# One Histidine, Many Neighbors: Redesigning a Nanobody Interface

One histidine on the target sits in the middle of this lesson, with two tryptophans, a tyrosine and a glutamate of the binder gathered around it. A side chain like that can stack against rings and also form hydrogen bonds, so it asks for partners that do both.

The target is the DUF2325 domain-containing protein from Lactobacillus kitasatonis; the chain shown may be one domain of it. The binder is a nanobody, a single antibody domain that usually reaches its target through three loops, CDR1, CDR2 and CDR3. Everything here, structures and outcomes alike, is computed, and nothing has been measured at the bench. Residues are numbered sequentially along each chain.

Target sequence: MITNLDELKWAIQKKVLVVGNKFSSGFLDELKKYCQVQVMDTYEDGMQQIFRDMHKADYVFLLIGSVPHALTDYTKRTDDLNENSQKVQIFDTPAKYDGVIRLHYLFVNSK

Starting nanobody: QVQLQESGGGLVQAGGSLRLSCAASGSISSFNQVGWYRQAPGKLRELVAAIFSDGGTYYADSVKGRFTISRDNAKNTVYLQMNSLKAEDTAVYYCNAWNTPGRGVTEYWGQGTQVTVSS

Structure prediction before any mutation:
Amino acid sequence: MITNLDELKWAIQKKVLVVGNKFSSGFLDELKKYCQVQVMDTYEDGMQQIFRDMHKADYVFLLIGSVPHALTDYTKRTDDLNENSQKVQIFDTPAKYDGVIRLHYLFVNSK
Amino acid sequence: QVQLQESGGGLVQAGGSLRLSCAASGSISSFNQVGWYRQAPGKLRELVAAIFSDGGTYYADSVKGRFTISRDNAKNTVYLQMNSLKAEDTAVYYCNAWNTPGRGVTEYWGQGTQVTVSS
């Protein structure tokens, strides 16, 4: 038998905050099959609420083609959100499966 | 329980080809995803290619145009055709599958097959 001992661990209980509004059709629907998804955008949501929710989420999928520099600057100077934490994951315009693939990559390599 | 068994790895010269096979002990048509990861020494494990239940495919940028994933549902087997191999393709290749039969995700891995590309 060739089975990973970590069955049932990498999905469902994770909260993923998607910040931005430019992504391929089906991106959110595919991602929602595996985790809790919250979507925020600076034109619909206040910047301070976005900052607070970034800290609460397990991962932040930051869609850099559709967010202001203030958001990216905040993450870079914030310890639990900068590149050392792996919490913030950068996308430009993710394709349908890119979110699920990234989430699985993070699970596979966090052991 | 589903078992995955890889085969087809080996030593090959740069520019050459290999075909990897992943035989499953159960129906692969029920999986949300079946695919291939690879891991080189000192590197993180990365997804190379995958087939999703709706027939969509994924390829890593480093292998697009050179690698092709396919499946044969009658044989419960997934293939990775690797053409124009390069030294940087040297790694252990793992078959991976997952589904969501209820709550959560059930995931399966093969034991891996070594691919070594000599220059």
């Amino acid at each position: 038998m060739i089975t990973n001992l970590d069955e049932l661990k990498w999905a469902i209980q994770k909260k993923v905050l998607v910040v931005g509004n430019k992504f391929s059709s089906g991106f959110l629907d595919e991602l929602k099959k595996y985790c809790q998804v919250q979507v925020m955008d600076t034109y619909e949501d206040g910047m301070q609420q976005i900052f607070r929710d970034m800290h609460k989420a397990d991962y932040v999928f930051l869609l850099i083609g559709s967010v202001p520099h203030a958001l990216t600057d905040y993450t870079k100077r914030t310890d639990d959100l900068n590149e050392n934490s792996q919490k913030v994951q950068i996308f430009d315009t993710p394709a349908k499966y890119d979110g699920v693939i990234r989430l699985h990559y993070l699970f596979v390599n966090s052991k | 329980q589903v078992q995955l068994q890889e085969s087809g790895g080996g030593l090959v010269q740069a520019g050459g080809s290999l075909r990897l096979s992943c035989a499953a002990s159960g129906s692969i048509s029920s999986f949300n995803q079946v695919g291939w990861y690879r891991q080189a020494p000192g590197k993180l494990r990365e997804l190379v290619a995958a087939i999703f239940s709706d027939g969509g495919t994924y390829y890593a940028d480093s292998v697009k145009g050179r690698f092709t994933i396919s499946r044969d549902n009658a044989k419960n087997t997934v293939y990775l055709q690797m053409n124009s191999l390069k030294a940087e393709d040297t790694a252990v290749y793992y078959c991976n599958a997952w589904n969501t039969p209820g709550r959560g995700v059930t995931e399966y891995w093969g034991q891996g097959t070594q691919v070594t590309v000599s220059s």

The histidine is H104 of the target. In the starting model, binder residues Y37 and E107 hydrogen-bond to it and pack against it, while W98 and W109 add their rings. Nearby lies a second target landmark, Y34, which meets N32, W98, T100 and V105 of the binder. Target residues Y97 and I101 lie under CDR2, where F52 packs on both and Y58 packs on I101. At the framework edge, L44 packs on target N109, and R45 packs on V108.

Each mutant below is compared with the baseline, the best design so far. Try guessing each answer before reading it.

## Y108G

Q: Binder residue Y108, late in CDR3, lightly touches target residues I2, T3 and N4. What happens when glycine takes its place?

A: Predicted binding is reduced, and the baseline stays as it was. G108 keeps only a faint touch on T3, and elsewhere W98 loses its hydrogen bond to target Y34. Glycine has no side chain, so the likely cost is the loss of what little the tyrosine offers here, perhaps along with some support for the rest of the loop.

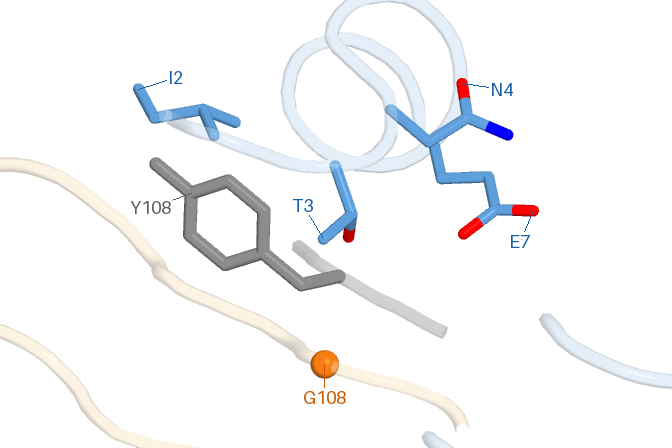
Close-up of Y108G, with the old side chain in gray, the new one in orange and target residues I2, T3, N4 and E7 in blue. Dashes in these pictures mark polar contacts in a single prediction; only those that persist from model to model count as bonds in the text.

## F31L

Q: F31 belongs to CDR1 but makes no steady contact with the target. Does replacing this aromatic residue with leucine matter?

A: Unchanged is the verdict on predicted binding, so the baseline keeps F31. L31 makes no steady contact either. Both side chains are nonpolar and neither meets the target, which probably explains why the replacement goes unnoticed.

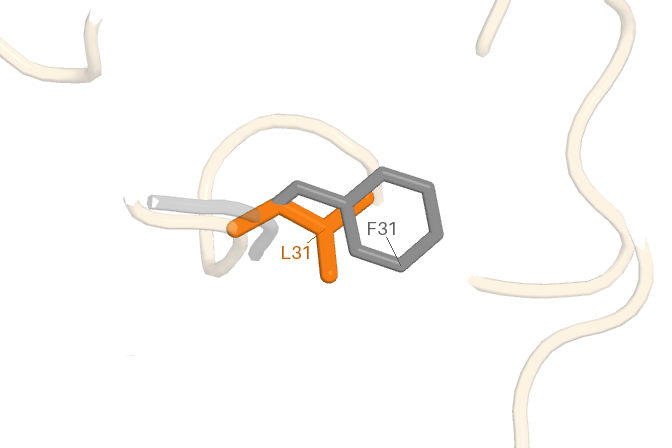
Close-up of F31L, where no target residue is close enough to be drawn.

## V105W

Q: V105 in CDR3 packs on target residues W10 and Y34, and its backbone hydrogen-bonds with the backbone of L8. Can a tryptophan fill the same place?

A: This mutant leaves predicted binding sharply reduced, and V105 stays in the baseline. The model no longer settles on a trustworthy arrangement of the two proteins, so the new contacts can't be read. Tryptophan is far larger than valine, and a plausible inference is that this spot has no room for it.

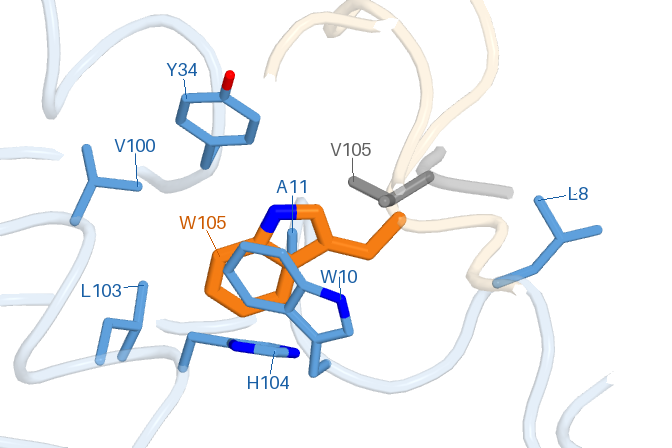
Close-up of V105W, laid onto the earlier design's pose, with target residues L8, W10, A11, Y34, V100, L103 and H104.

## E107L

Q: E107 in CDR3 hydrogen-bonds to target H104 and packs on it. What if a nonpolar leucine replaces it?

A: Predicted binding is reduced; E107 is kept. L107 leaves H104 and packs on target W10 instead. Some contacts appear, including a hydrogen bond from Q33 to H104, but N32 and W98 both lose their hydrogen bonds to Y34, and W109 no longer packs on H104. Leucine's side chain cannot hydrogen-bond, so the lost polar link to the histidine is a likely part of the cost.

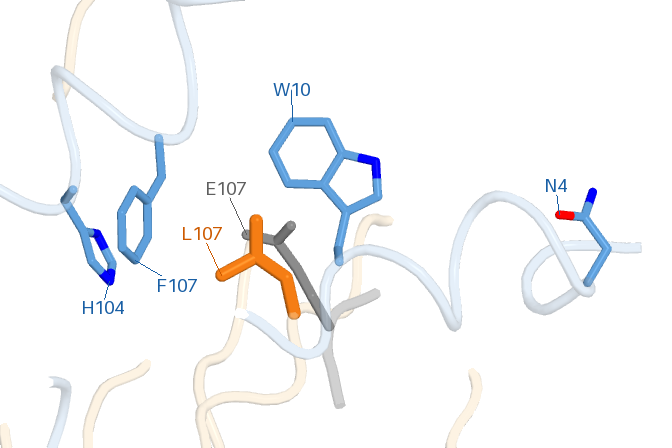
Close-up of E107L, with target residues N4, W10, H104 and F107.

## G56L/T106R

Q: Two replacements arrive together. G56 in CDR2 grazes target Y97, and T106 in CDR3 grazes E7 and L8. What do leucine at 56 and arginine at 106 do?

A: Sharply reduced predicted binding follows, and neither replacement is carried forward. No reliable pose emerges, so there are no contacts to explain the result. Both residues gain bulk, but this mutant alone can't show which one causes the trouble.

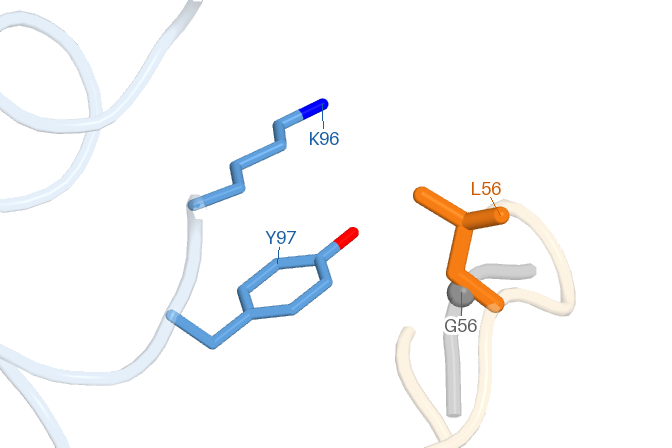
Close-up of G56L, laid onto the earlier design's pose, with target residues K96 and Y97.

## G56Y

Q: Here G56 changes alone, to tyrosine. What does a large aromatic side chain do beside target Y97?

A: Predicted binding is improved, and G56Y joins the baseline. Where glycine only grazes Y97, Y56 packs against it, and neighboring D54 now packs on Y97 too. The reason is probably simple: glycine has no side chain to offer, while tyrosine brings a ring that suits another ring.

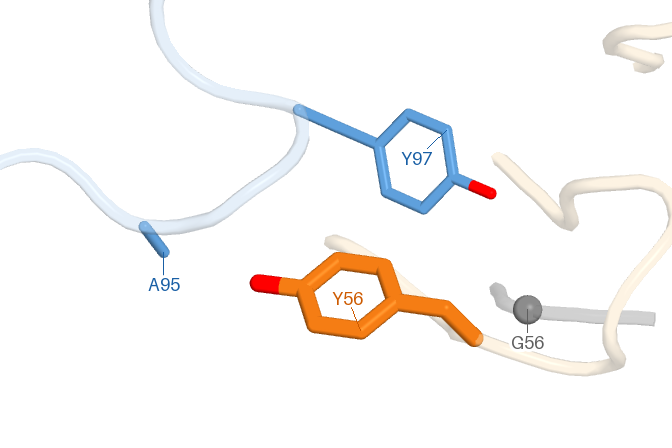
Close-up of G56Y, with target residues A95 and Y97.

## T106V

Q: T106 lightly touches target E7. Does valine, similar in size but without the hydroxyl, behave differently?

A: No, predicted binding is unchanged, and T106 remains. V106 makes no steady contact with the target. Since the threonine has only a faint touch to lose, little is likely to depend on its hydroxyl.

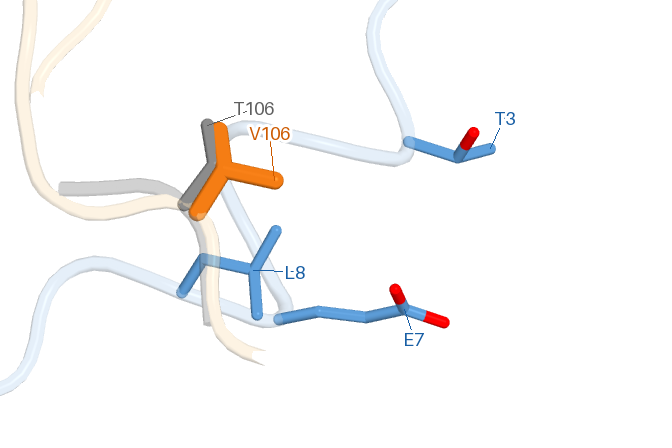
Close-up of T106V, with target residues T3, E7 and L8.

## Y56H

Q: The baseline's Y56 packs on target Y97. Can histidine, a smaller aromatic residue, stand in for it?

A: It can, as far as the model tells: predicted binding is unchanged, though Y56 is the residue kept. H56 still packs on Y97. Away from the replacement, Y37 loses its packing on V108 and W98 loses its packing on V100, with no visible penalty. The shared aromatic character of the two side chains may be what matters.

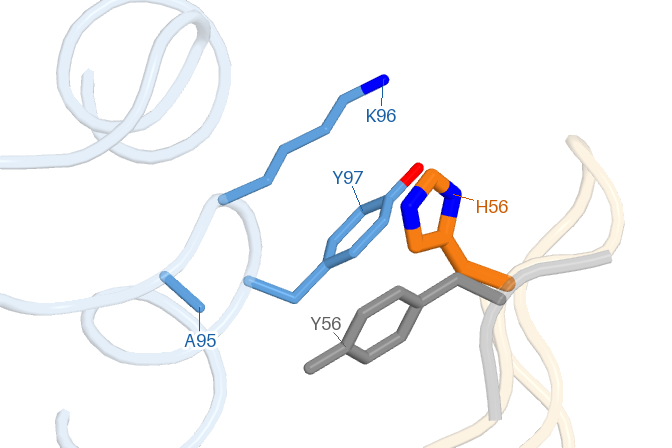
Close-up of Y56H, with target residues A95, K96 and Y97.

## V105A

Q: Back at V105, which packs on target W10 and Y34, what happens when the side chain is cut down to alanine?

A: The model calls predicted binding unchanged, and valine stays. A105 only grazes E7 and L8, but the pose shifts: T100 now packs on target K33, and P101 packs on I12 and Y34. Those new contacts may make up for the packing that the smaller side chain gives up.

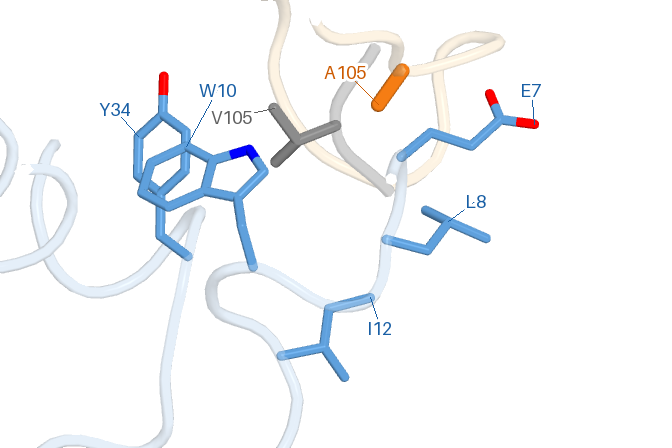
Close-up of V105A, with target residues E7, L8, W10, I12 and Y34.

## N32D/F52W

Q: In CDR1, N32 hydrogen-bonds to target Y34; in CDR2, F52 packs on Y97 and I101. What do aspartate at 32 and tryptophan at 52 do together?

A: Taken as a pair, they leave predicted binding unchanged, and neither is adopted. D32 loses the hydrogen bond and only brushes Y34, while W52 keeps both of its partner's contacts. Y37 also stops packing on V108. Tryptophan, like phenylalanine, is a nonpolar aromatic, which fits the preserved packing, but any opposing effects of the two replacements would be hidden.

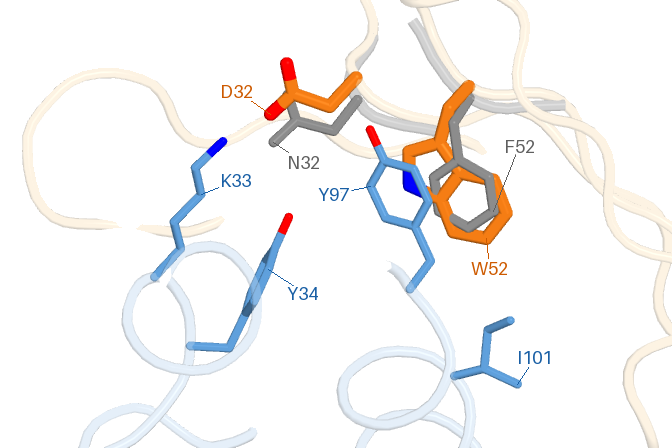
Close-up of N32D/F52W, with target residues K33, Y34, Y97 and I101.

## T100V

Q: T100 in CDR3 packs on target Y34. Is its hydroxyl needed, or will valine do?

A: Valine does equally well: predicted binding is unchanged, and the baseline keeps T100. V100 of the binder still packs on Y34, although N32 loses its hydrogen bond to that same tyrosine. The two side chains are close in size, which probably preserves the packing.

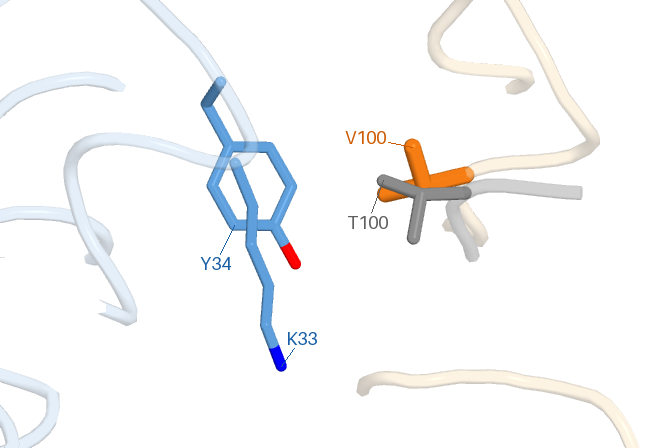
Close-up of T100V, with target residues K33 and Y34.

## N96T/V105I

Q: N96 of CDR3 grazes target H104, and V105 packs on W10 and Y34. What follows when threonine and isoleucine replace them?

A: Together they leave predicted binding reduced, so both are dropped. T96 has no steady contact, and I105 holds Y34 but loses W10. The damage spreads, as W98 loses its hydrogen bond to Y34 and W109 its packing on H104. These losses fit the result, but the share owed to each replacement is unknown.

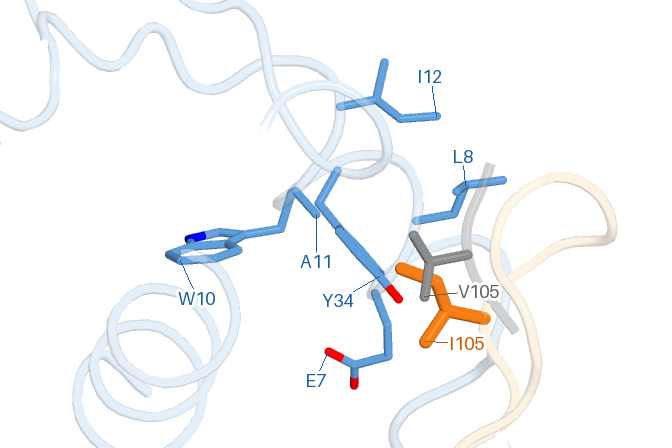
Close-up of V105I, with target residues E7, L8, W10, A11, I12 and Y34.

## T106Y

Q: T106 barely meets target E7. Does a tyrosine, with much more surface, gain anything there?

A: It gains a contact but not a better prediction: predicted binding is unchanged, and T106 stays. Y106 packs on E7. A ring against an acidic side chain is not an especially strong match, which may be why the extra contact counts for little.

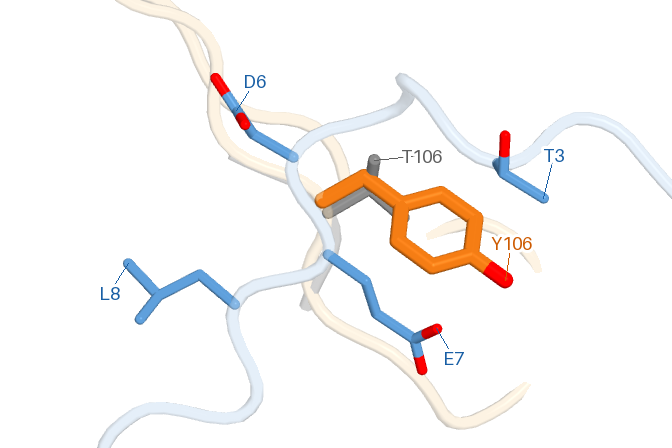
Close-up of T106Y, with target residues T3, D6, E7 and L8.

## W98T

Q: W98 in CDR3 packs on target W10, Y34, V100 and H104, and hydrogen-bonds to Y34. What is left if threonine replaces it?

A: Very little is left, and predicted binding is reduced; W98 stays. T98 just grazes Y34 and H104, and the hydrogen bond is gone. Threonine is small and has no ring, so it probably cannot cover this mostly aromatic and nonpolar patch.

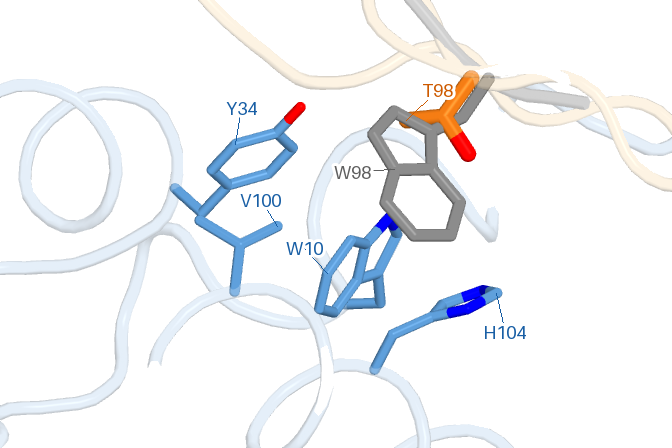
Close-up of W98T, with target residues W10, Y34, V100 and H104.

## P101G

Q: P101 in CDR3 has no steady contact with the target. Does swapping this rigid residue for flexible glycine disturb the interface?

A: Hardly, since predicted binding is unchanged; the baseline retains P101. G101 has no steady contact either, and the one listed loss is N32's hydrogen bond to Y34. With no direct contact at stake, a small effect is unsurprising.

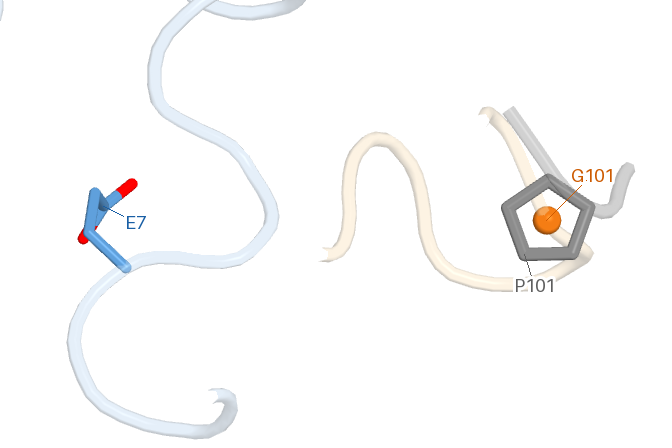
Close-up of P101G, with target residue E7.

## F52Y/Y58I

Q: In CDR2, F52 packs on target Y97 and I101, and Y58 packs on I101. What do tyrosine at 52 and isoleucine at 58 do as a pair?

A: Predicted binding is sharply reduced, and both replacements are rejected. Yet Y52 still packs on Y97 and I101, and I58 still packs on I101. The contacts don't explain the drop, and the pair can't reveal which replacement is responsible.

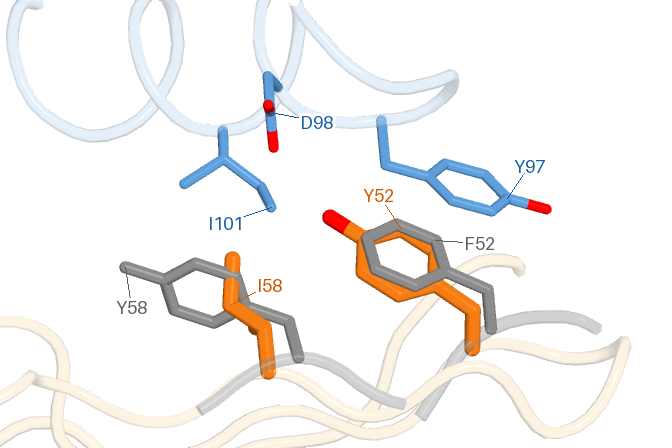
Close-up of F52Y/Y58I, with target residues Y97, D98 and I101.

## N32Y/F52T

Q: Now N32, hydrogen-bonded to target Y34, becomes tyrosine, while F52, packed on Y97 and I101, becomes threonine. How does the pair fare?

A: Predicted binding is improved, and both replacements enter the baseline beside Y56. Y32 hydrogen-bonds to target E30 and packs on E30, Y34, Y97 and V100; T52 keeps Y97 but gives up I101. The pose shifts, bringing Y37 onto Y105, L44 onto Q86 and Y56 onto A95, while D54 loses its salt bridge with K96. Tyrosine's ring and hydroxyl suit this mixed patch, but the gain belongs to the pair until the two are separated.

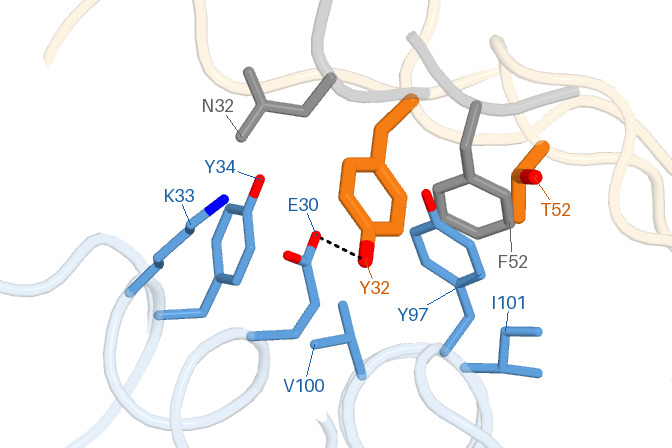
Close-up of N32Y/F52T, with target residues E30, K33, Y34, Y97, V100 and I101.

## Y32N

Q: Asparagine returns at position 32 while T52 and Y56 stay. Is Y32, with its contacts to E30, Y34, Y97 and V100, essential?

A: Apparently not: predicted binding is unchanged, and the baseline keeps Y32. N32 regains its hydrogen bond to Y34, and W98 packs on Y34 again but loses its hydrogen bond to H104. Perhaps one set of contacts offsets the other. The result also hints that Y32 is not the sole source of the previous gain, without proving that T52 is.

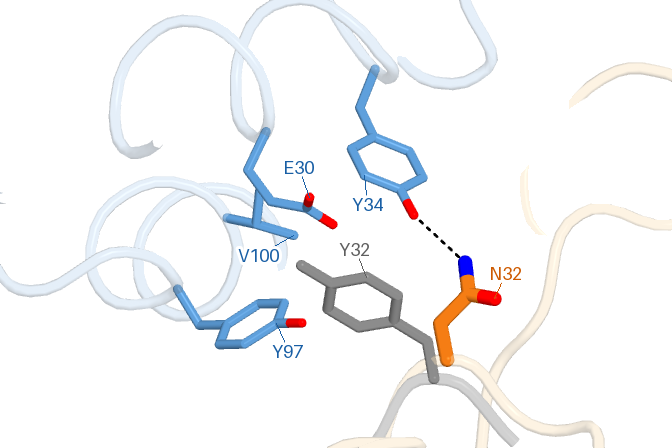
Close-up of Y32N, with target residues E30, Y34, Y97 and V100.

## The design that remains

The best design carries N32Y, F52T and G56Y. Compared with the starting nanobody, its predicted binding is greatly improved, and the model is confident of the interface.

Final nanobody: QVQLQESGGGLVQAGGSLRLSCAASGSISSFYQVGWYRQAPGKLRELVAAITSDGYTYYADSVKGRFTISRDNAKNTVYLQMNSLKAEDTAVYYCNAWNTPGRGVTEYWGQGTQVTVSS

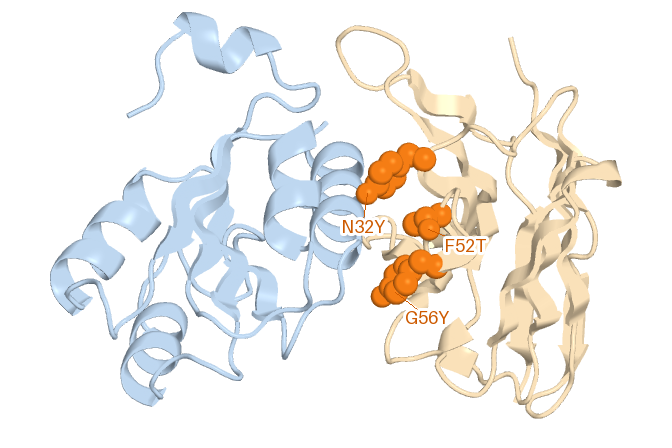
The whole final complex, with the target in pale blue, the binder in pale orange and the side chains that differ from the start as orange spheres.

## What this target wants from a binder

The predictions favor a binder that surrounds H104 with both rings and polar groups. Position 98 wants a large aromatic side chain, since threonine there loses most of its contacts. Position 107 favors glutamate, which can hydrogen-bond to H104 where leucine cannot. Y37 makes a similar modelled hydrogen bond, but it is never varied, so its importance is an inference from contacts alone.

Over target Y97, position 56 favors an aromatic side chain: tyrosine improves on glycine, and histidine holds level with tyrosine. Leucine fails there only in company with arginine at 106, so its own effect is uncertain. Position 32 is tolerant, with tyrosine and asparagine predicted to perform alike in the final setting. Threonine at 52 works in that setting too, but its separate contribution is unproven.

At position 105, a modest side chain is the safer choice. Valine and alanine rank alike, tryptophan does badly, and isoleucine is tested only alongside N96T. Position 106 accepts valine or tyrosine without any predicted gain, so it is a poor place to look for improvement.

What to avoid, then, is stripping away W98, E107 or Y108, crowding position 105 with a very large ring, or combining F52Y with Y58I. The broader lesson is that counting contacts is not enough: T106Y adds one without a predicted benefit, while F52Y/Y58I keeps its listed contacts and still falls sharply.